A site built from loops poses a difficult chemical problem for a helical binder, which must match proline rings, exposed backbone and scattered charges with side chains set on a regular frame. Such was the site on this target, a cupin type-2 domain-containing protein from Pseudomonas. Every structure here was computed, and each statement about binding is a prediction drawn from a modeled interface, not a measurement.

The target sequence was: MKPSMLTPLFTALIALALQGCSNSASTVAIERKVLLQSSASWDSTPYTHYPYAEPQLSVLKLKIPANTQLPWHRHAMPNAAYVLSGELTIESKESGQVRRVKQGEAVAEMVNITHRGVTGEEPVELIVFYAGSEGIPLSE

The starting design, a minibinder of 73 residues, was: SKEMKEQIRKALEQQKEQLRQQVEQLKQQNAESAIEGTEEAARQIAQRKQQIRQIARQIQQLFEQLMMLAMMP

In silico complex, binder last:
């Protein structure tokens, strides 16, 4: 065995070990992207307050078929959605305003305003978070 | 079948809207009773809150039926 082979291998192992520690300790930075931070729903209606009852969080995963109009409904608590795939259109019944939410986007949903979700040619998959309370239904 | 589905949808929506109106009336009555501030008013508020919760569960059930109907081919 040549002495020169041991020297390069020892140097390479030290450099690889330092890179490995650097990658796991210093190059793995926390990546932070704010998807939603709002005091108002997507139509600019201000939120007022969280429910006064005992807190109960809910996170739902929804799969909505293509070419679907969900029923008109309301939520009594602040809630938000994140679209995993497809494109969701949200309609306000009273104002007629619409909001399109694409894959990778979050939306501040409406509180005590009648609205619905609508899908086009592709199905939609989304996560919905509700800042609710025990005994208060998520939708009405 | 499309006509039957639409008739059922309209009936469920109408029933849901009627229940929602009852909830709004109870909430309005509670707001008025809260101004009185009497012990009797407080008991009526508690009773109407319980009624509201019961009606809200019925509204949720109707909404879930409408969700299932909307997802049918």
């Amino acid at each position: 065995m040549k002495p020169s082979m041991l020297t390069p291998l020892f140097t390479a192992l030290i450099a690889l070990a330092l890179q490995g520690c650097s990658n796991s300790a210093s190059t793995v930075a926390i990546e932070r992207k704010v998807l939603l931070q709002s005091s108002a729903s997507w139509d600019s209606t201000p939120y007022t307050h969280y429910p006064y009852a005992e807190p109960q969080l809910s996170v739902l995963k929804l799969k909505i078929p293509a070419n679907t109009q969900l029923p008109w409904h309301r939520h009594a608590m602040p809630n938000a959605a994140y679209v995993l795939s497809g494109e969701l259109t949200i309609e306000s019944k009273e104002s007629g305003q619409v909001r399109r939410v694409k894959q990778g986007e979050a939306v501040a949903e409406m509180v005590n305003i009648t609205h619905r979700g609508v899908t086009g040619e592709e199905p939609v998959e989304l996560i919905v978070f509700y800042a609710g309370s025990e005994g208060i239904p998520l939708s009405e | 079948s499309k006509e039957m589905k639409e008739q059922i949808r309209k009936a469920l929506e109408q029933q849901k809207e009627q229940l929602r109106q009852q909830v709004e009336q109870l909430k309005q009555q509670n707001a008025e009773s809260a101004i009185e501030g009497t012990e009797e008013a407080a008991r009526q508020i508690a009773q109407r809150k319980q009624q509201i919760r019961q009606i809200a569960r019925q509204i949720q059930q109707l909404f879930e039926q409408l969700m299932m109907l909307a997802m049918m081919p």

The binder's second helix made most of the initial contacts. Its Ala56, Ile59 and Gln60 lay along the target loop from Pro137 to Glu140, while its Phe63, Leu66 and Met67 gathered around the target's Pro71, and its Met71 reached the target's Pro65. From the first helix, Lys16 hydrogen-bonded to the backbone of the target's Trp72, and Arg20 sat near the target's like-charged Arg74.

The first design changed Arg53 to Lys and Ala56 to Trp in the second helix, and was predicted to be beneficial. Position 53 made no steady contact either way. Where alanine had touched only the target's Pro137, the indole also covered Ile136 and hydrogen-bonded to Glu140. That may have helped, although the substitutions were not separated. Both entered the running best.

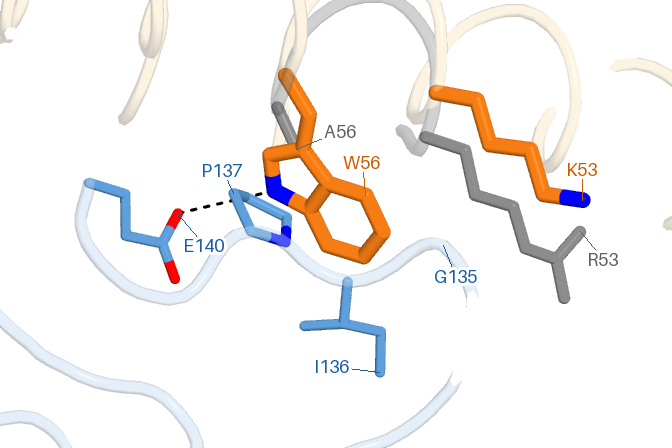
Ala56 to Trp and Arg53 to Lys with the target's Gly135, Ile136, Pro137 and Glu140, showing old side chains in gray, new ones in orange and target residues in blue. Each close-up shows one of several predicted models, with close polar atoms joined by dashes; the discussion ignores those that don't recur across predictions.

Met4 to Ala, early in the first helix, was predicted to be neutral. Neither side chain held a contact with the target. The hydrogen bond from the binder's Trp56 disappeared without evident cost, suggesting that it mattered little. The running best stood.

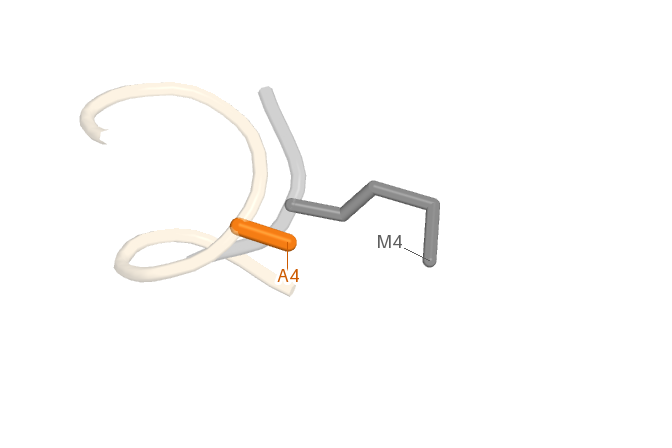
Met4 to Ala, with no target residue near enough to be drawn.

Leu66 to Glu, in the second helix, was predicted to be deleterious and was dropped. Glutamate still rested on the target's Pro71, but a carboxylate is probably costly to shield from water beside a nonpolar ring. The binder's Arg20 gained a hydrogen bond to the backbone of the target's Glu140, while Trp56 lost its own bond.

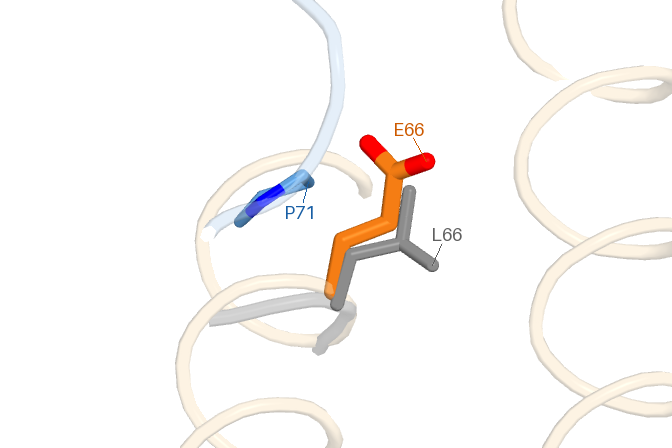
Leu66 to Glu beside the target's Pro71.

Combining Trp56 to Tyr with Phe63 to Leu was predicted to be neutral, leaving the running best unchanged. Tyrosine kept only the contact with the target's Pro137. Leucine gave up the target's Pro71 and His73, retained Ser139 and reached Glu140. In this setting, a nonaromatic side chain was evidently tolerable at position 63.

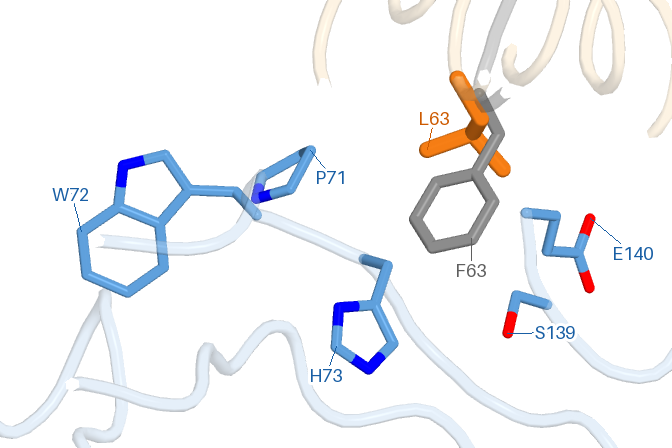
Phe63 to Leu among the target's Pro71, Trp72, His73, Ser139 and Glu140.

Ala70 to Ile, near the end of the second helix, was predicted to be deleterious and was not kept. Alanine had grazed the target from Thr68 to Pro71, whereas isoleucine pressed on Leu70 and Pro71 of that loop, and the binder's Trp56 lost its hydrogen bond. The branched side chain may have been too bulky for so close an approach.

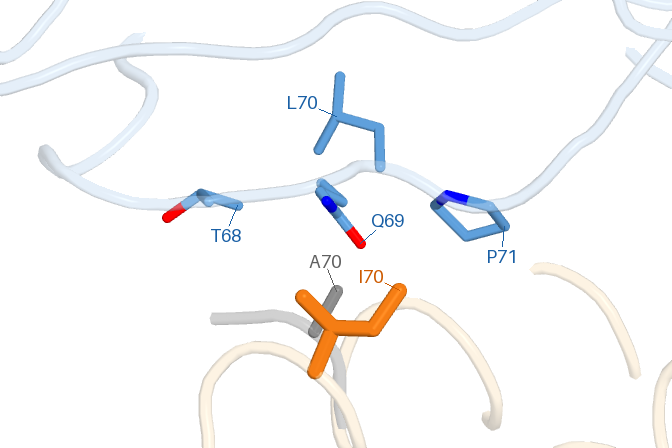
Ala70 to Ile facing the target's Thr68, Gln69, Leu70 and Pro71.

Glu13 to Val, in the first helix, together with Ala70 to Tyr was predicted to be strongly deleterious. Both original residues had lightly brushed the loop around the target's Pro71, and the discarded variant had no reliable pose. Crowding at binder position 70 would fit the isoleucine result, though valine may have contributed.

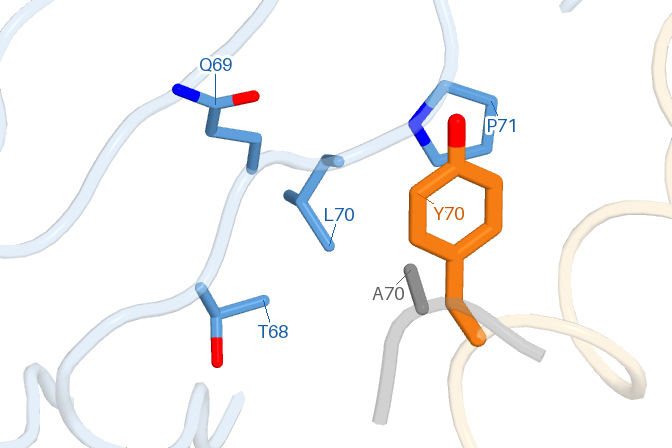
Ala70 to Tyr with the target's Thr68, Gln69, Leu70 and Pro71.

Trp56 to Phe was predicted to be neutral, so tryptophan stayed. The smaller ring kept the target's Pro137 but lost Ile136 and the hydrogen bond to Glu140, which the binder's Lys16 now touched. The indole's extra contacts thus appeared dispensable.

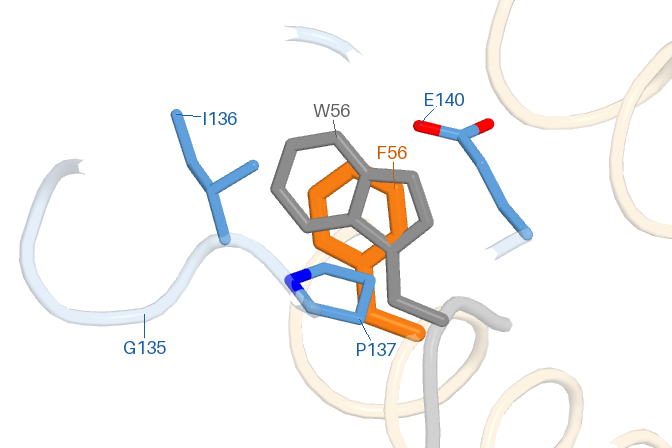
Trp56 to Phe near the target's Gly135, Ile136, Pro137 and Glu140.

Lys16 to Met with Gln60 to Asp was predicted to be beneficial and became the running best. Methionine surrendered the backbone hydrogen bond to the target's Trp72. Aspartate sat against the target's Pro137, which glutamine had by then only skimmed. The binder's Ile59 also reached that proline and its Ala70 met the target's Leu70, while its Arg20 stopped leaning on Arg74 and its Trp56 lost the bond to Glu140. The helix may have seated better, but neither substitution could be credited alone.

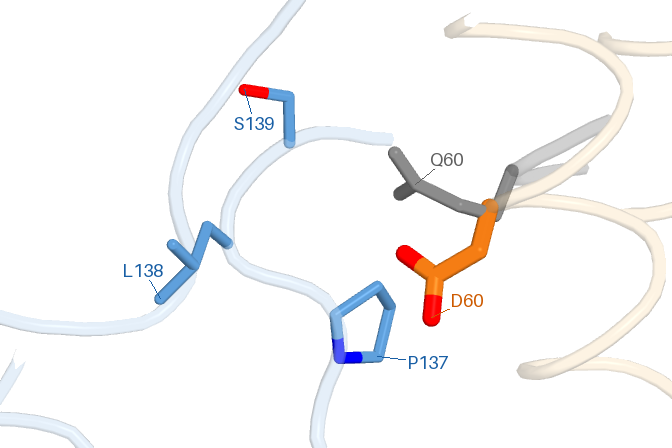
Gln60 to Asp beside the target's Pro137, Leu138 and Ser139.

A design with Phe63 to Thr, Leu66 to Val and Met71 to Trp was predicted to be severely deleterious and was set aside. No dependable complex emerged. The original residues had covered the target's Pro71, His73 and Ser139 and the patch around its Pro65. Threonine and valine offer less surface and favor helices poorly, so they may have undermined this cluster.

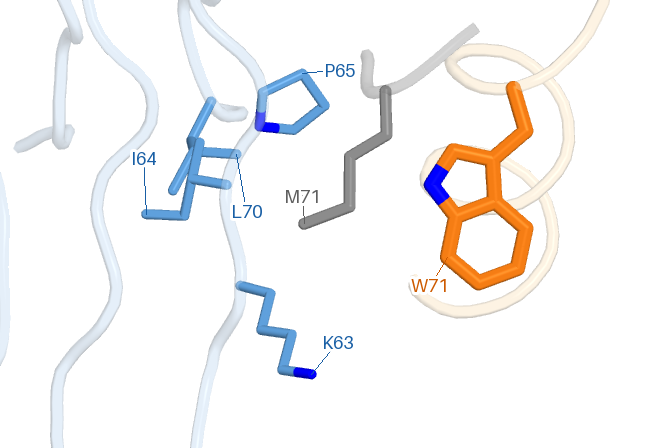
Met71 to Trp, laid onto the earlier design's pose, with the target's Lys63, Ile64, Pro65 and Leu70.

Returning Trp56 to Ala was predicted to be beneficial, and the running best took it up. The methyl group touched the same target residues as the indole had: Gly135, Ile136 and Pro137. The binder's Ile52, Lys53 and Met16 gained contacts with the target's Gly135, Glu134 and Glu140, respectively, although Ile59 left Glu140 and both Met67 and Ala70 left the target's Leu70. A small side chain plausibly let the helix settle closer to the loop. The earlier gain may therefore have owed something to Lys53, or tryptophan may have suited only the earlier setting.

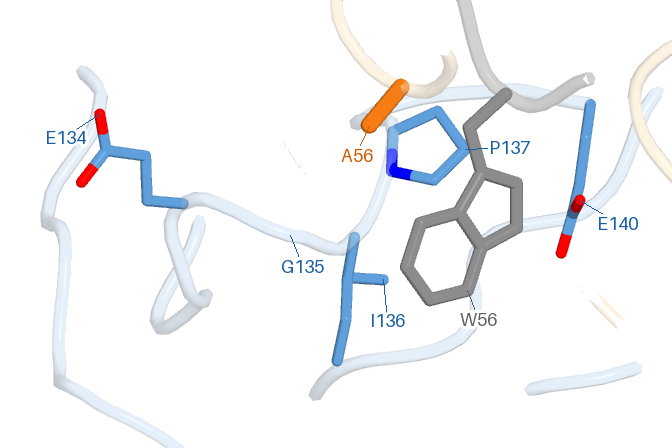
Trp56 to Ala against the target's Glu134, Gly135, Ile136, Pro137 and Glu140.

Arg20 to His with Phe63 to Tyr was predicted to be deleterious and went no further. Histidine stayed on the target's Glu140 and ended the close approach of like charges at Arg74. Tyrosine preserved the phenylalanine contacts and added a hydrogen bond to the target's His73. Both changes looked favorable, so the contacts did not explain the result.

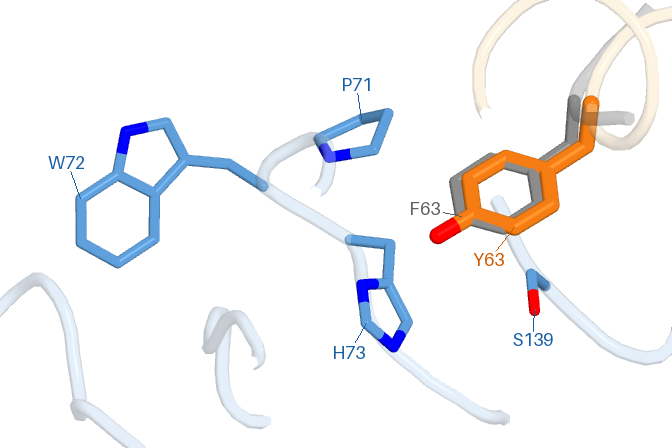
Phe63 to Tyr among the target's Pro71, Trp72, His73 and Ser139.

The pairing of Arg57 to Lys and Leu66 to Trp was predicted to be strongly deleterious and was rejected. Lysine failed to keep arginine's salt bridge with the target's Glu134. Tryptophan remained on the target's Pro71, but the binder's Ala56 slipped from Ile136 and its Met16 from Glu140. The missing ion pair, the bulky ring or both could have been responsible.

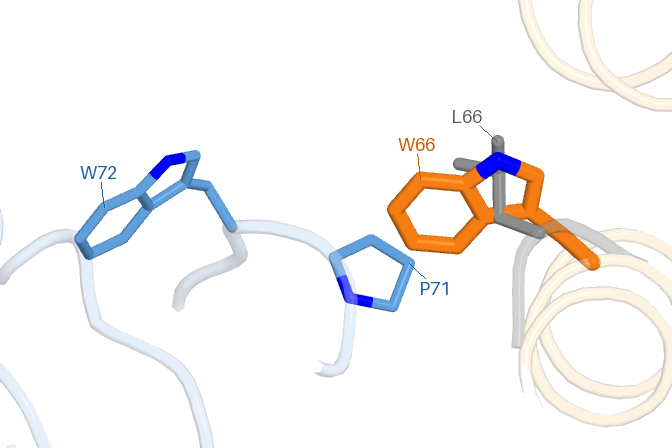
Leu66 to Trp beside the target's Pro71 and Trp72.

For Asp60 to Gly with Phe63 to Met, the predicted effect was markedly deleterious, and neither was retained. Aspartate had lain on the target's Pro137 and Leu138 and hydrogen-bonded to the Leu138 backbone, whereas glycine scarcely reached the loop. Methionine kept all of phenylalanine's partners and added the target's Glu140. Suspicion therefore fell more on glycine, which also tends to destabilize helices.

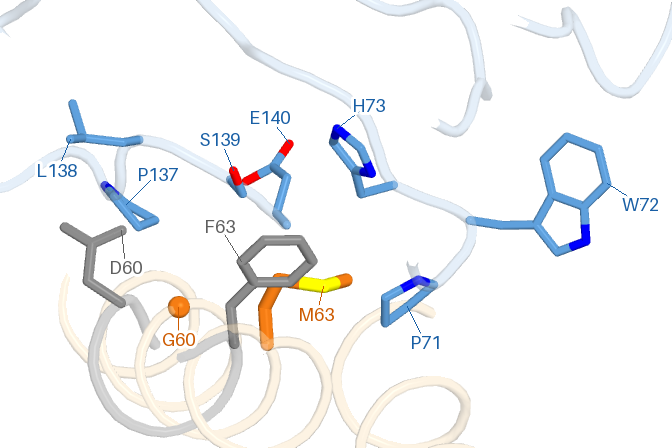
Phe63 to Met and Asp60 to Gly with the target's Pro71, His73, Pro137, Leu138 and Ser139.

Ala56 to Leu with Phe63 to Leu was predicted to be severely deleterious, and the running best held. The variant could not be placed with confidence. Since leucine at 63 had been tolerated earlier, crowding at the target's Gly135 to Pro137 was a possible cause, although larger rings had once fitted there and the setting had since changed.

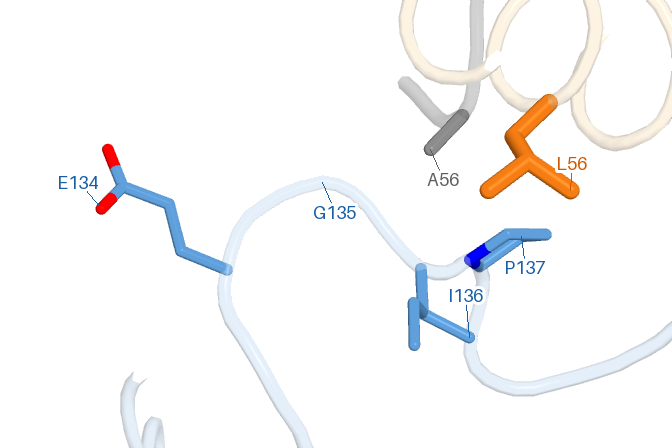
Ala56 to Leu near the target's Glu134, Gly135, Ile136 and Pro137.

Lys53 to His with Ala56 to Tyr was predicted to be deleterious and was not adopted. Lysine had formed salt bridges with the target's Glu54 and Glu134, while the mostly uncharged histidine merely touched Gly135. Tyrosine kept the target's Ile136 and Pro137 but lost Gly135, as did the binder's Ile52. Lost charge pairing and a displaced helix were both plausible causes.

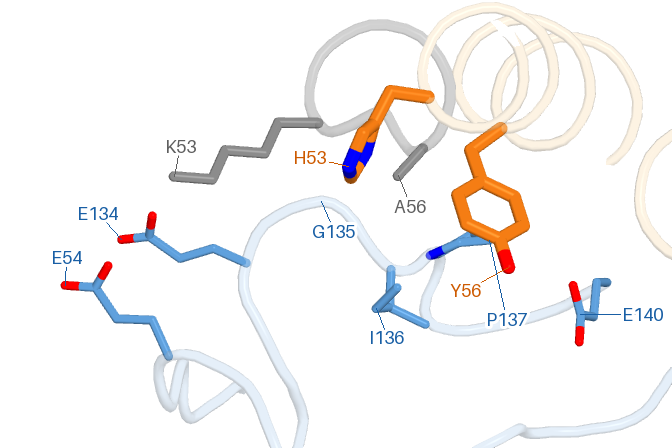
Ala56 to Tyr and Lys53 to His with the target's Glu54, Glu134, Gly135, Ile136 and Pro137.

Together, Phe63 to Ile, Leu66 to Phe and Ala70 to Leu were predicted to be strongly deleterious and were discarded. All three original residues had touched the target's Pro71, and reshaping them at once left no credible pose. Added bulk at binder position 70 was again suspect, though not isolated.

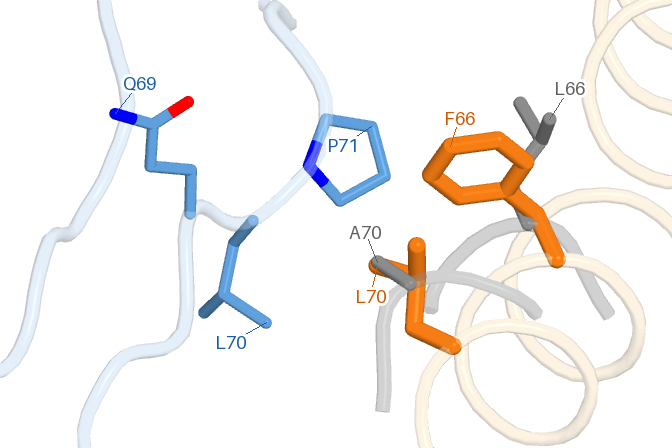
Ala70 to Leu and Leu66 to Phe, laid onto the earlier design's pose, with the target's Gln69, Leu70 and Pro71.

A design carrying Arg20 to Asp, Ala56 to Ser and Phe63 to Ser was likewise predicted to be severely deleterious and was abandoned. Its position on the target was uncertain. The serines replaced nonpolar surface that had faced the target's Pro137 and Pro71, and aspartate may have been repelled by the target's Glu140.

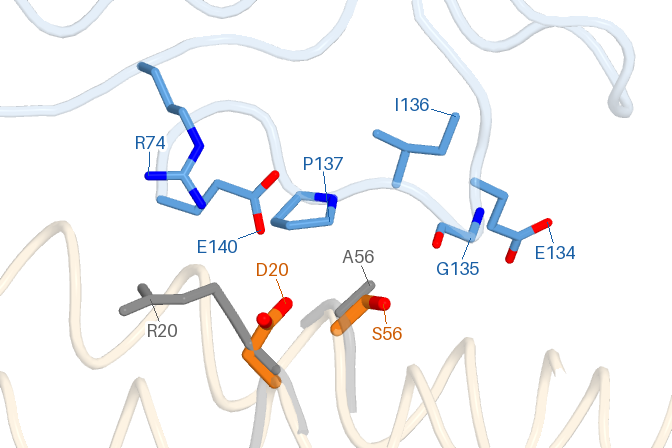
Ala56 to Ser and Arg20 to Asp, laid onto the earlier design's pose, with the target's Arg74, Ile136, Pro137 and Glu140.

Asp60 to Ala with Leu66 to Ile was predicted to be strongly deleterious and was not carried forward. No trustworthy pose resulted. Alanine's side chain could not bond to the backbone of the target's Leu138, and isoleucine altered the shape offered to its Pro71. As alanine favors helices, this result and the glycine one together hinted that aspartate's contacts mattered.

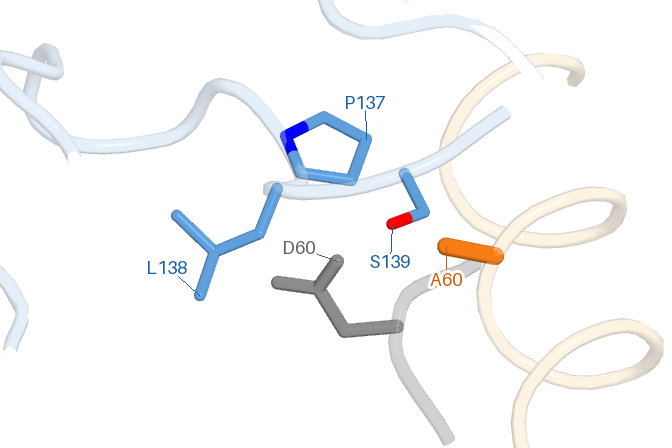
Asp60 to Ala beside the target's Pro137, Leu138 and Ser139.

Val23 to Ser, Leu66 to Arg and Met71 to Ala were jointly predicted to be beneficial and entered the running best. Position 23, in the first helix, had no steady contact before or after. Arginine kept the target's Pro71 and added a hydrogen bond to its Trp72 backbone. Alanine retained the target's Pro65 but released Ile64, and the binder's Met67 regained the target's Leu70. Unlike glutamate, arginine can lay a long aliphatic stem on proline while donating to a carbonyl, an appealing but unisolated explanation.

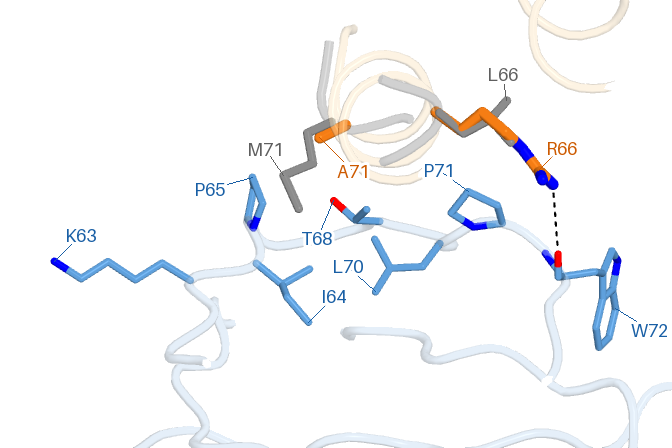
Met71 to Ala and Leu66 to Arg with the target's Ile64, Pro65, Leu70, Pro71 and Trp72.

This design was the best overall, with a confidently modeled interface and predicted binding far better than that of the start. It carried Met16, Ser23, Lys53, Asp60, Arg66 and Ala71 as its changes.

Its sequence was: SKEMKEQIRKALEQQMEQLRQQSEQLKQQNAESAIEGTEEAARQIAQRKQQIKQIARQIDQLFEQRMMLAAMP

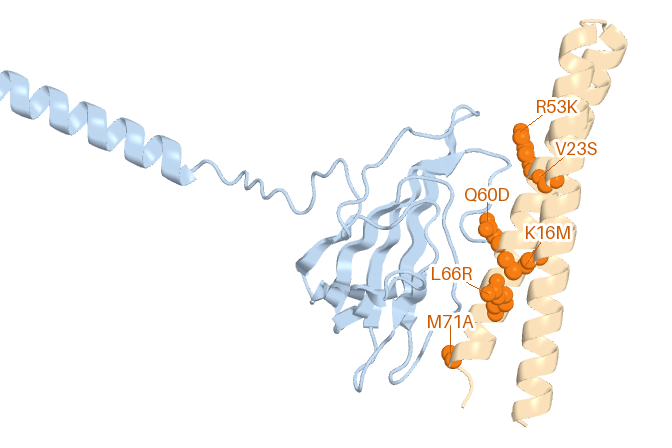
The whole final complex, with the target in pale blue, the binder in pale orange and side chains that differ from the start as orange spheres.

The predictions favored a second helix lying close against both main loops. Along the target's Glu134 to Leu138, they preferred small Ala56, flanked by nonpolar Ile52 and Ile59, with Lys53 paired to the target's Glu54 and Glu134 and Asp60 bonded to its Leu138 backbone. Around the target's Pro71, they favored nonpolar Phe63 and Met67, a small Ala70, and a residue at 66 able to cover the ring, with arginine also reaching the backbone. Alanine sufficed at binder position 71. The clearest things to avoid were glutamate at 66 and added bulk at binder position 70. Replacing Asp60, Lys53 or Arg57, or putting polar residues at 63, also fared poorly in the predictions, although only in combination with other substitutions.